The binder, a nanobody, covers a largely hydrophobic patch on an NYN domain-containing protein from Mycobacteriales. The patch runs from a helix across a loop to a neighbouring strand, with charged residues around its rim.

Target sequence: MPFTETLKDAKGRKAAKRRIVLVDIENVVGGLSAVRDHVSWAKVVIGECVPAQPGDQVVIGVGPTGLLDLACAWKSVRYVMRPGQNGADLALLEVLGENIADRFTEVVLVSGDGIFTHAIAALASRGVKTTVVAHASGLSRRLEFAAGEVRLLPEQPSPRSVAAVSNMDVA

Starting binder sequence: QLQLVESGGGLVQAGGSMRLSCAASGSISNKIMGWHRQAPGKQRELVAAIFLGYTRYDDSVKGRFTISRDNTKNTVYLQMNSLKVEDTAVYYCARISLDYDGRDYWGQGTQVTVSS

This is the structural model for those sequences.
Amino acid sequence: MPFTETLKDAKGRKAAKRRIVLVDIENVVGGLSAVRDHVSWAKVVIGECVPAQPGDQVVIGVGPTGLLDLACAWKSVRYVMRPGQNGADLALLEVLGENIADRFTEVVLVSGDGIFTHAIAALASRGVKTTVVAHASGLSRRLEFAAGEVRLLPEQPSPRSVAAVSNMDVA
Amino acid sequence: QLQLVESGGGLVQAGGSMRLSCAASGSISNKIMGWHRQAPGKQRELVAAIFLGYTRYDDSVKGRFTISRDNTKNTVYLQMNSLKVEDTAVYYCARISLDYDGRDYWGQGTQVTVSS
């Protein structure tokens, strides 16, 4: 019988299960210009697909303009930002390249962008539970194949339609 | 330890103008800086924010207020034009946190009173 199981219990009495949630907010809301008007909608739909758990670390990747729209409205999250065209994606890829497998047992990526495929596959190969949350219409097939689980967001309507929903939900 | 000191508040007639200043004890060039206000009996609300040349305004002040900064003086400004009685509040300079467990840094505030 392995002695290590007893030592893990004695040393790891605090839960070793930890989850990191990475949000590509521009992918969720349909682009940089939509961030201001759709923060409330995004929080609701992401929260429904990824119910909060104690000890979650939430990381939001966003460009500079979107950051100003989010930072006062969405607290208790880590923001990552890089300047430039694909800065938000690159910032999230840097987080995925940290020692994730050593610190977390589960990764949730809220994005359908195929740029994340290799990082998700690498984490899955190291035993991390991987979940991708995305719009069906924007989910890369490569990313879908790489993920251990996929959950679908509601389809993102036109910017005008999403703005109308946000106003109704706030009331 | 960052210190923020506001100045420039006071009494002004409706339709008038006023400029607030916020001197920071450290660099603001890569920081989110903002102006918030709190009217009696109300929650503190964001008025304007600035980061790397990008700006954001509350809808109630857009077109009337302008946030700016001078990185060489570590100073943030709020130019307030076409003031209304409902702009009456204590105005706070802030550095807005980007971390899940971080806190914002706040000045002590400056009173702005707009009389009709």

All structures and outcomes here are a model's predictions, not laboratory measurements. Residues are numbered sequentially along each chain, rather than by an antibody scheme.

In the starting design, which is the first lead, binder Ile32 (CDR1), Phe51, Tyr54 and Arg56 (CDR2) and Ile96 (CDR3) cover the target helix from Pro64 to Cys72. Binder Leu98 and Tyr100 form backbone hydrogen bonds with target Tyr79 and Val77, respectively.

## Round 1: Lys31Glu

Following Lys31Glu, the binder is predicted to bind the target more weakly. This charge reversal affects a CDR1 residue with no steady target contact, and the variant cannot be placed confidently, so contacts do not explain the loss. The starting design remains the current lead.

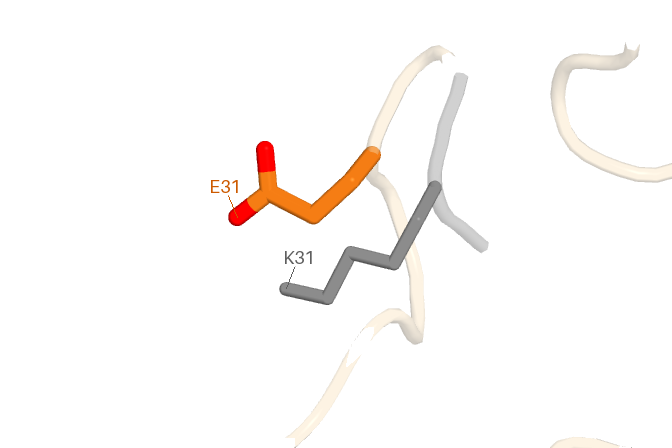
Lys31Glu, with the old side chain gray and the new one orange; target residues, blue in other close-ups, are too distant to appear. Throughout, dashed lines are the polar contacts of just the one model drawn; some don't hold up in repeat predictions, and the text doesn't count them.

## Round 2: Ile96Trp

Ile96Trp versus the current lead: much stronger predicted binding. Both side chains rest on target Ala71 and Cys72, but the broad indole probably covers these small residues more fully. Binder Arg56 also gains contact with target Cys72, while binder Leu98 leaves target Leu67 and binder Asp104 loses its salt bridge to target Lys75. The change is kept.

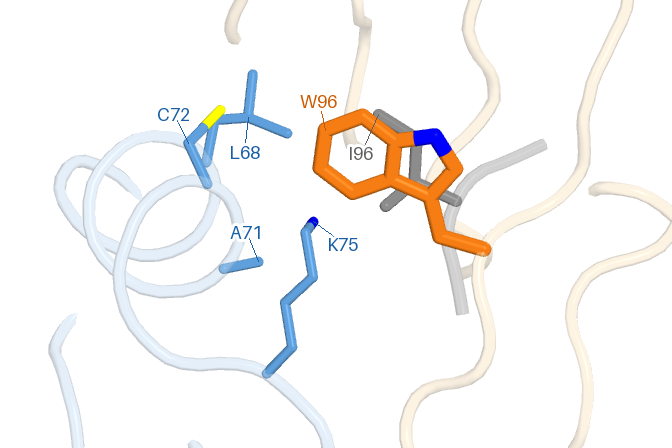
Ile96Trp beside target Leu68, Ala71, Cys72 and Lys75.

## Round 3: Phe51Leu and Arg56Leu

Modelled binding after Phe51Leu and Arg56Leu is much weaker. Binder Leu51 still meets target Leu67 and Leu68 but no longer reaches Met81. Binder Leu56 retains target Leu68, losing Cys72 and the salt bridge to Asp69. Either CDR2 change could be responsible, and neither is kept.

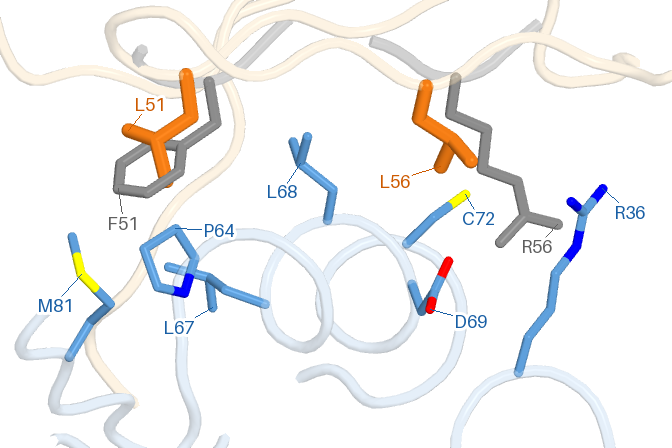
Phe51Leu and Arg56Leu with target Leu67, Leu68, Asp69, Cys72 and Met81.

## Round 4: Ile32Leu and Leu98Tyr

Following Ile32Leu and Leu98Tyr, the binder is expected to bind far more weakly. In the current lead, Ile32 lies against target Leu67 and Leu68, and binder Leu98 against target Tyr79. Altered branching or added bulk may spoil this fit, but the variant has no reliable pose to inspect. Both changes are dropped.

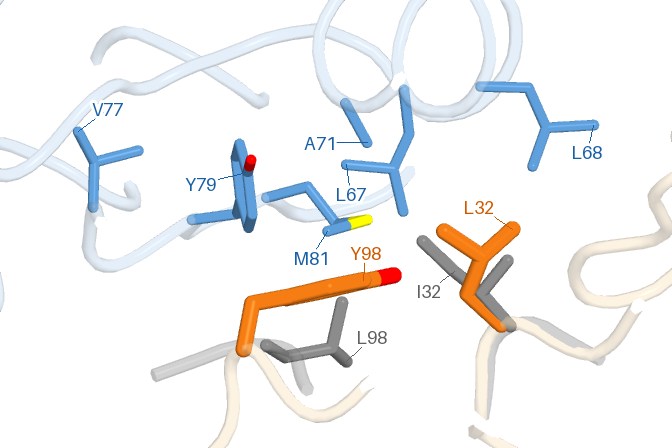
Ile32Leu and Leu98Tyr laid onto the earlier pose, near target Leu67, Leu68 and Tyr79.

## Round 5: Tyr54Leu and Ser97Tyr

Against the current lead, Tyr54Leu with Ser97Tyr gives weaker computed binding. Binder Leu54 holds target Thr65 but loses Pro64, whose ring suits an aromatic partner. In CDR3, position 97 gives up a marginal contact with target Tyr79, binder Tyr100 loses its backbone bond to target Val77, and binder Asp99 meets target Arg78. The two effects cannot be separated, and the lead stands.

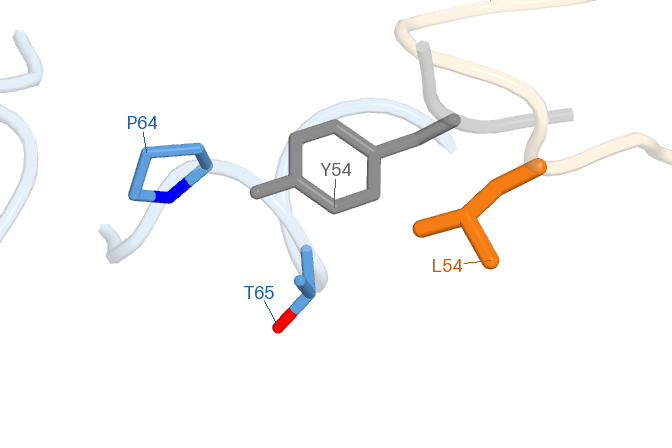
Tyr54Leu beside target Pro64 and Thr65.

## Round 6: Ala49Leu and Leu52Gln

Predicted binding after Ala49Leu and Leu52Gln is stronger. Binder Leu49 meets target Leu68 as alanine does, but offers more hydrophobic surface. Binder Gln52 grazes target Pro64, whereas leucine there has no consistent partner. Fuller packing or a more polar CDR2 surface could account for the gain, and both changes are carried forward.

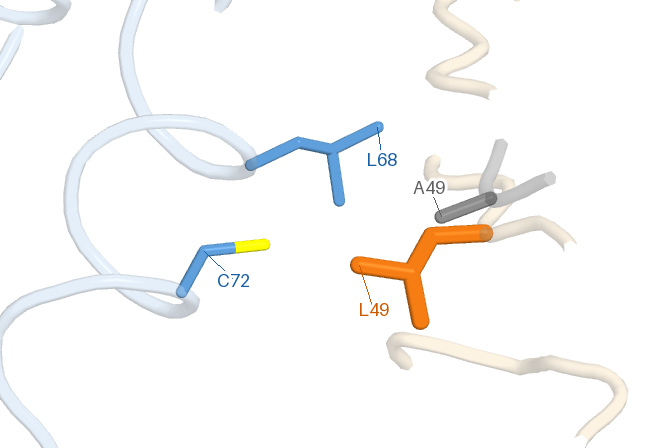
Ala49Leu with target Leu68 and Cys72.

## Round 7: Phe51Tyr and Ser97Met

Following Phe51Tyr and Ser97Met, the binder is predicted to bind much more weakly. Binder Tyr51 keeps target Leu68 and Met81 but loses Leu67, and its hydroxyl may be unwelcome among these nonpolar residues. Binder Met97, like serine, only brushes target Tyr79, while binder Tyr100 stops packing against target Val77. Either change may contribute, and both are discarded.

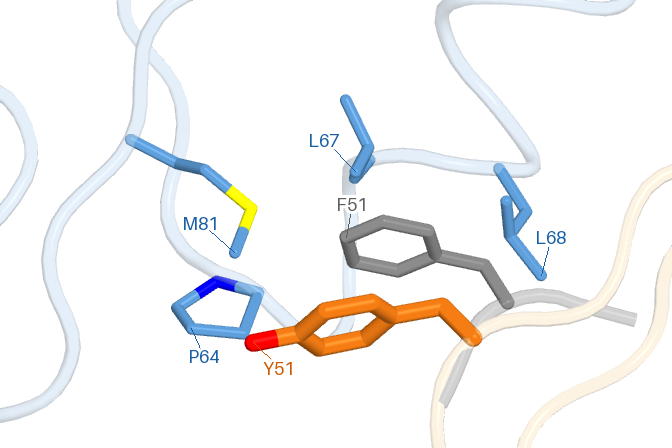
Phe51Tyr among target Pro64, Leu67, Leu68 and Met81.

## Round 8: Phe51Tyr and Tyr100Leu

Phe51Tyr with Tyr100Leu versus the current lead: weaker modelled binding. Here binder Tyr51 keeps all three hydrophobic partners. Binder Leu100 adds target Gln57 but loses the backbone bond to Val77, and binder Asp99 forms a salt bridge with target Arg78. A second loss involving Tyr51 casts suspicion on its hydroxyl, without isolating it. The lead is unchanged.

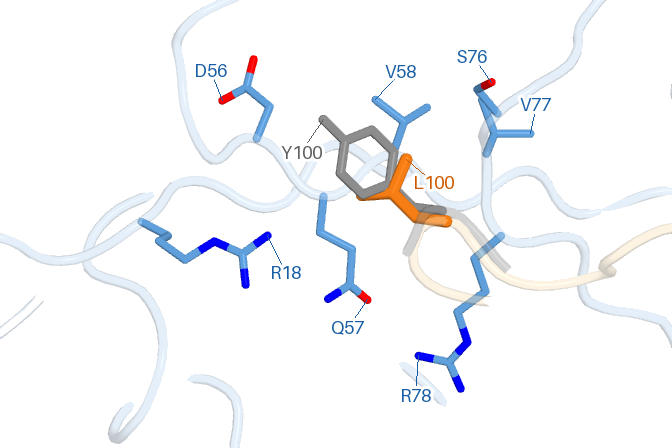
Tyr100Leu near target Gln57, Ser76, Val77 and Arg78.

## Round 9: Leu49Val and Tyr100His

Computed binding after Leu49Val and Tyr100His is about the same. Binder Val49 still contacts target Leu68, although binder Arg56 no longer does. Binder His100 trades target Ser76 for Gln57 and stays against Val77 without the backbone bond, suggesting that this bond is dispensable. Neither change is adopted.

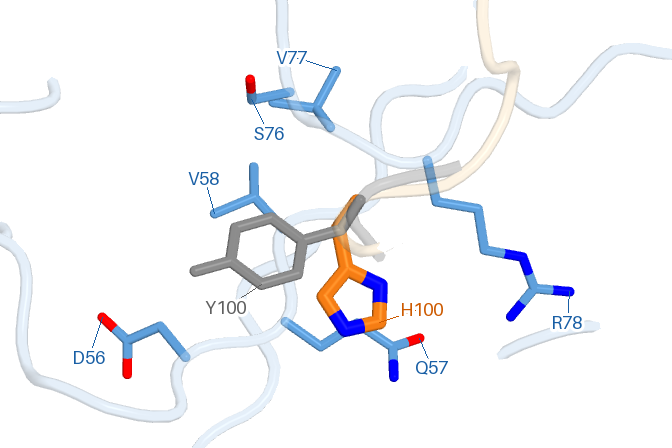
Tyr100His near target Gln57, Ser76 and Val77.

## Round 10: Lys31Glu

Following Lys31Glu, the current lead is expected to bind about as strongly as before. Neither side chain steadily engages the target. The penalty in round 1 thus seems to depend on the background, perhaps because the starting interface is more easily unsettled. Lys31 stays.

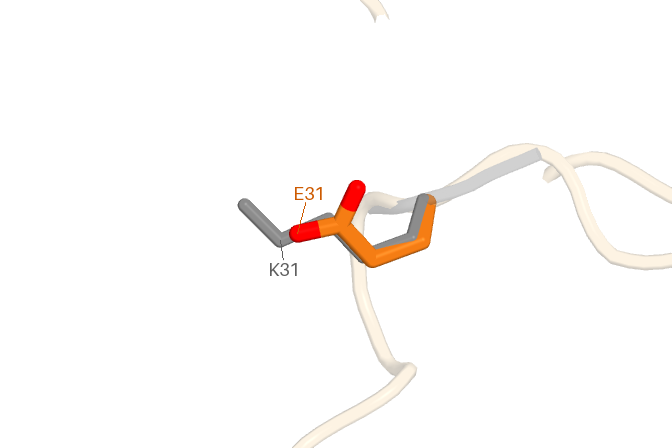
Lys31Glu, with no target residue near enough to draw.

## Round 11: Arg56Lys and Tyr100Trp

Against the current lead, Arg56Lys with Tyr100Trp is predicted to be roughly equivalent. Binder Lys56 preserves the salt bridge to target Asp69 and the packing against Leu68 and Cys72. Binder positions 56 and 62 no longer hold positive charges near target Arg36, with no evident net benefit. Binder Trp100 exchanges target Ser76 for Gln57 and keeps the Val77 backbone bond. The lead stands.

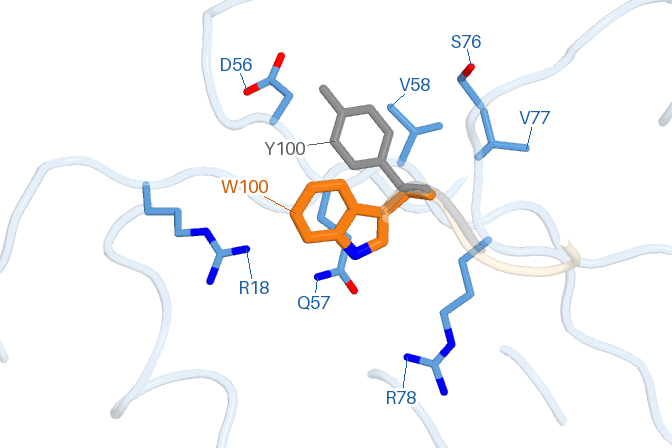
Tyr100Trp beside target Gln57, Ser76 and Val77.

## Round 12: Arg56Phe and Leu98Val

Modelled binding after Arg56Phe and Leu98Val is far weaker. Binder Phe56 lies against target Arg36, Leu68 and Cys72 but cannot pair with Asp69, while binder Val98 keeps both its packing and its backbone bond with target Tyr79. The missing salt bridge is a plausible cause, as in round 3, though the shorter valine may also matter. Both changes are dropped.

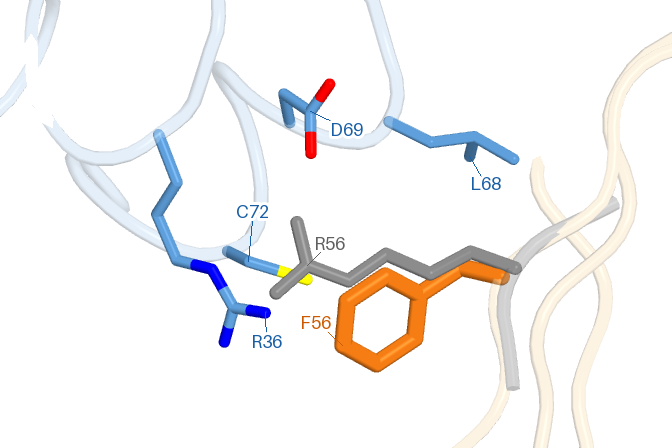
Arg56Phe with target Arg36, Leu68, Asp69 and Cys72.

## Round 13: Tyr100Thr

Following Tyr100Thr, the binder is predicted to bind about as well as before. Threonine loses target Ser76 but maintains packing and the backbone bond with Val77, so an aromatic ring appears unnecessary at this CDR3 position. The current lead retains Tyr100.

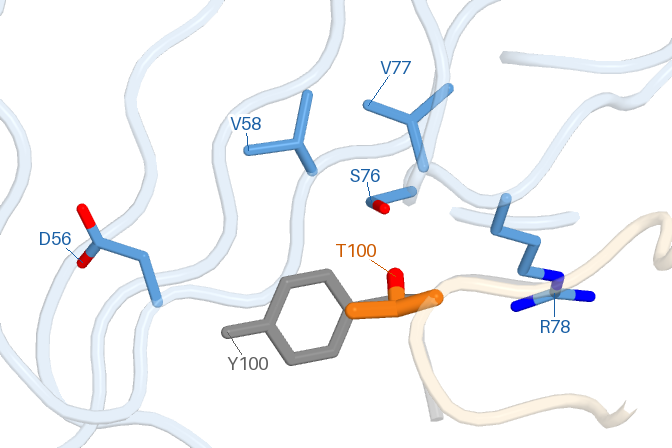
Tyr100Thr near target Ser76, Val77 and Arg78.

## Round 14: Gly53Glu and Ser97Ala

Gly53Glu with Ser97Ala versus the current lead: stronger computed binding. Binder position 53 has no steady partner before or after, and position 97 still only skims target Tyr79, so contacts do not explain the gain. Either change might favor the bound shape of its loop. Both are carried forward.

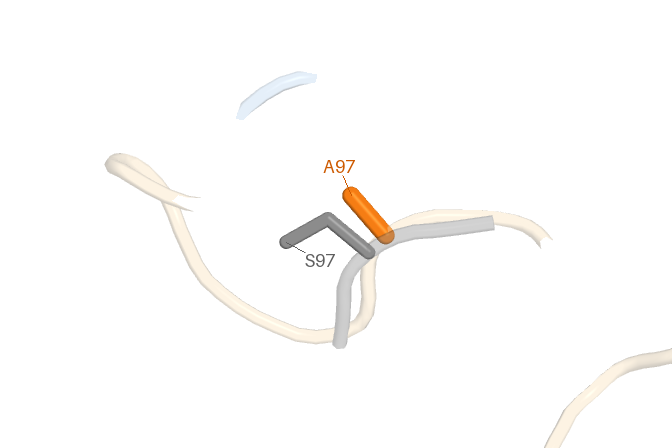
Ser97Ala, with no target residue close enough to show.

## Round 15: Arg56Lys and Trp96Ile

Predicted binding after Arg56Lys and Trp96Ile is weaker. In the current lead, Trp96 spans target Ala71, Cys72 and Lys75, whereas isoleucine reaches only the first two. Binder Lys56 keeps its salt bridge but loses target Cys72, and new contacts from binder Leu49, Leu98 and Tyr100 do not compensate. Rounds 2 and 11 point to removal of the indole as the likelier cause. Neither change is kept.

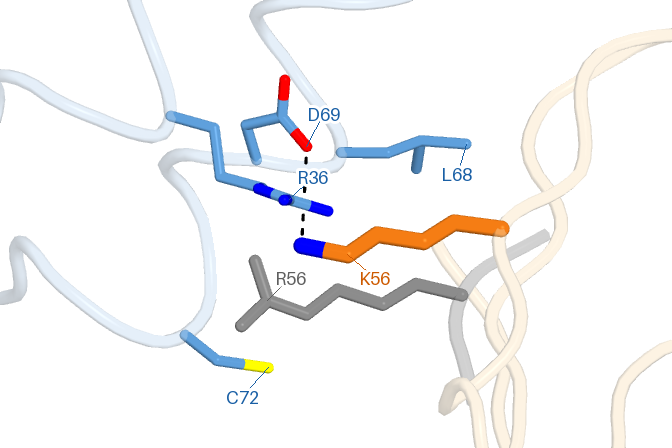
Arg56Lys with target Arg36, Leu68, Asp69 and Cys72.

## Round 16: Ile32Trp and Phe51Tyr

Following Ile32Trp and Phe51Tyr, the binder is expected to bind much more weakly. Both original residues rest on target Leu67 and Leu68, where extra bulk and a hydroxyl could disrupt close packing. This reading is tentative because the variant cannot be positioned with confidence. The lead is unchanged.

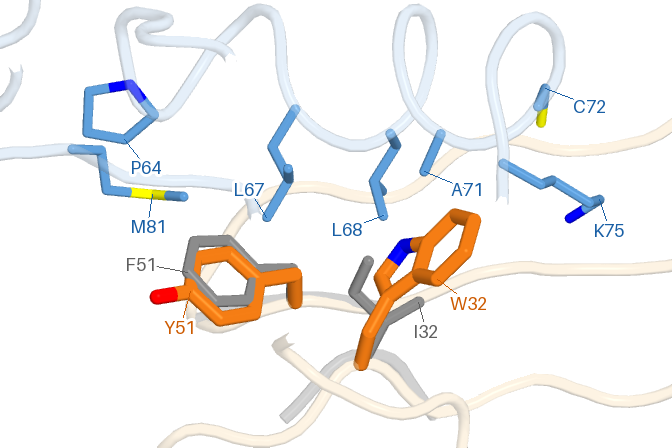
Ile32Trp and Phe51Tyr superimposed on the earlier pose, near target Leu67, Leu68 and Met81.

## Round 17: Arg56Lys and Tyr100Pro

Against the current lead, Arg56Lys with Tyr100Pro gives similar modelled binding. Binder Lys56 again pairs with target Asp69. Binder Pro100, lacking both a hydroxyl and a backbone NH, loses the hydrogen bonds to target Gln57 and Val77 and sits against Ser76, Val77 and Arg78 in a shifted pose. The changes are not adopted.

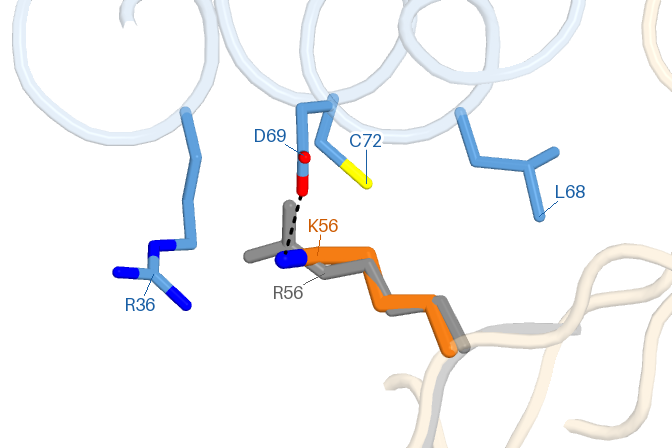
Arg56Lys beside target Arg36, Leu68, Asp69 and Cys72.

## Round 18: Ile50Val and Tyr54Asn

Computed binding after Ile50Val and Tyr54Asn is weaker. Binder position 50 only grazes target Leu68 in either form. Binder Asn54 replaces packing against target Pro64 and Thr65 with a hydrogen bond to the Pro64 backbone, and binder Leu98 loses its packing with target Tyr79. Loss of the ring may be the cost, as in round 5. Both changes are discarded.

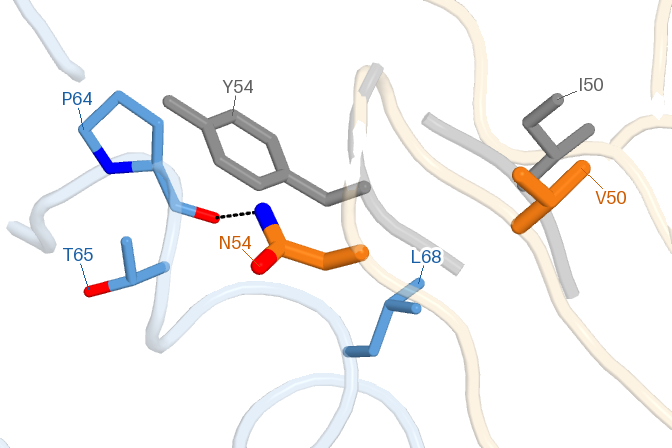
Ile50Val and Tyr54Asn with target Pro64, Thr65 and Leu68.

## What the predictions favor

The best design is the lead from round 14, which carries Ala49Leu, Leu52Gln, Gly53Glu, Ile96Trp and Ser97Ala. Its interface is confidently modelled, and its predicted binding is far stronger than that of the starting design.

Final binder sequence: QLQLVESGGGLVQAGGSMRLSCAASGSISNKIMGWHRQAPGKQRELVALIFQEYTRYDDSVKGRFTISRDNTKNTVYLQMNSLKVEDTAVYYCARWALDYDGRDYWGQGTQVTVSS

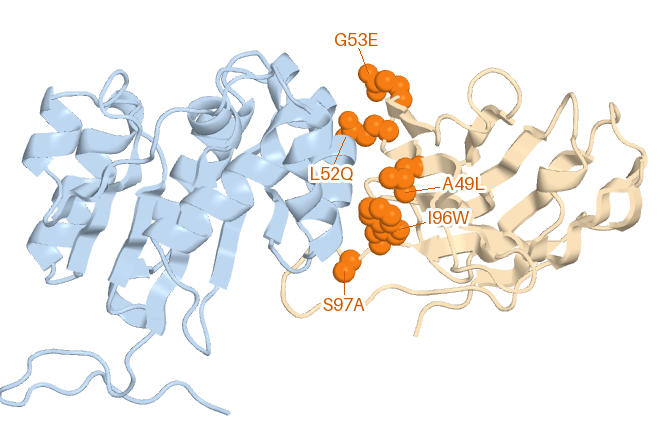
The final complex, with the target pale blue, the binder pale orange and side chains that differ from the start as orange spheres.

The predictions favor close hydrophobic coverage of the target helix, most clearly by tryptophan at binder position 96, over target Ala71, Cys72 and Lys75. Evidence from paired changes supports binder Ile32 and Phe51 on target Leu67 and Leu68, an aromatic ring at binder position 54 over target Pro64 and Thr65, and arginine or lysine at binder position 56 opposite target Asp69.

Elsewhere in the binder, leucine or valine serves at position 49, and Leu98 pairs with the target strand at Tyr79. Binder Gln52, Glu53 and the small Ala97 accompany gains without individual proof, while position 100 accepts diverse side chains.

The binder changes to avoid, each seen only in combination, are an uncharged residue at 56, leucine or tyrosine at 51, leucine or tryptophan at 32, removal of the ring at 54 or 96, bulk at 97, and tyrosine or valine at 98.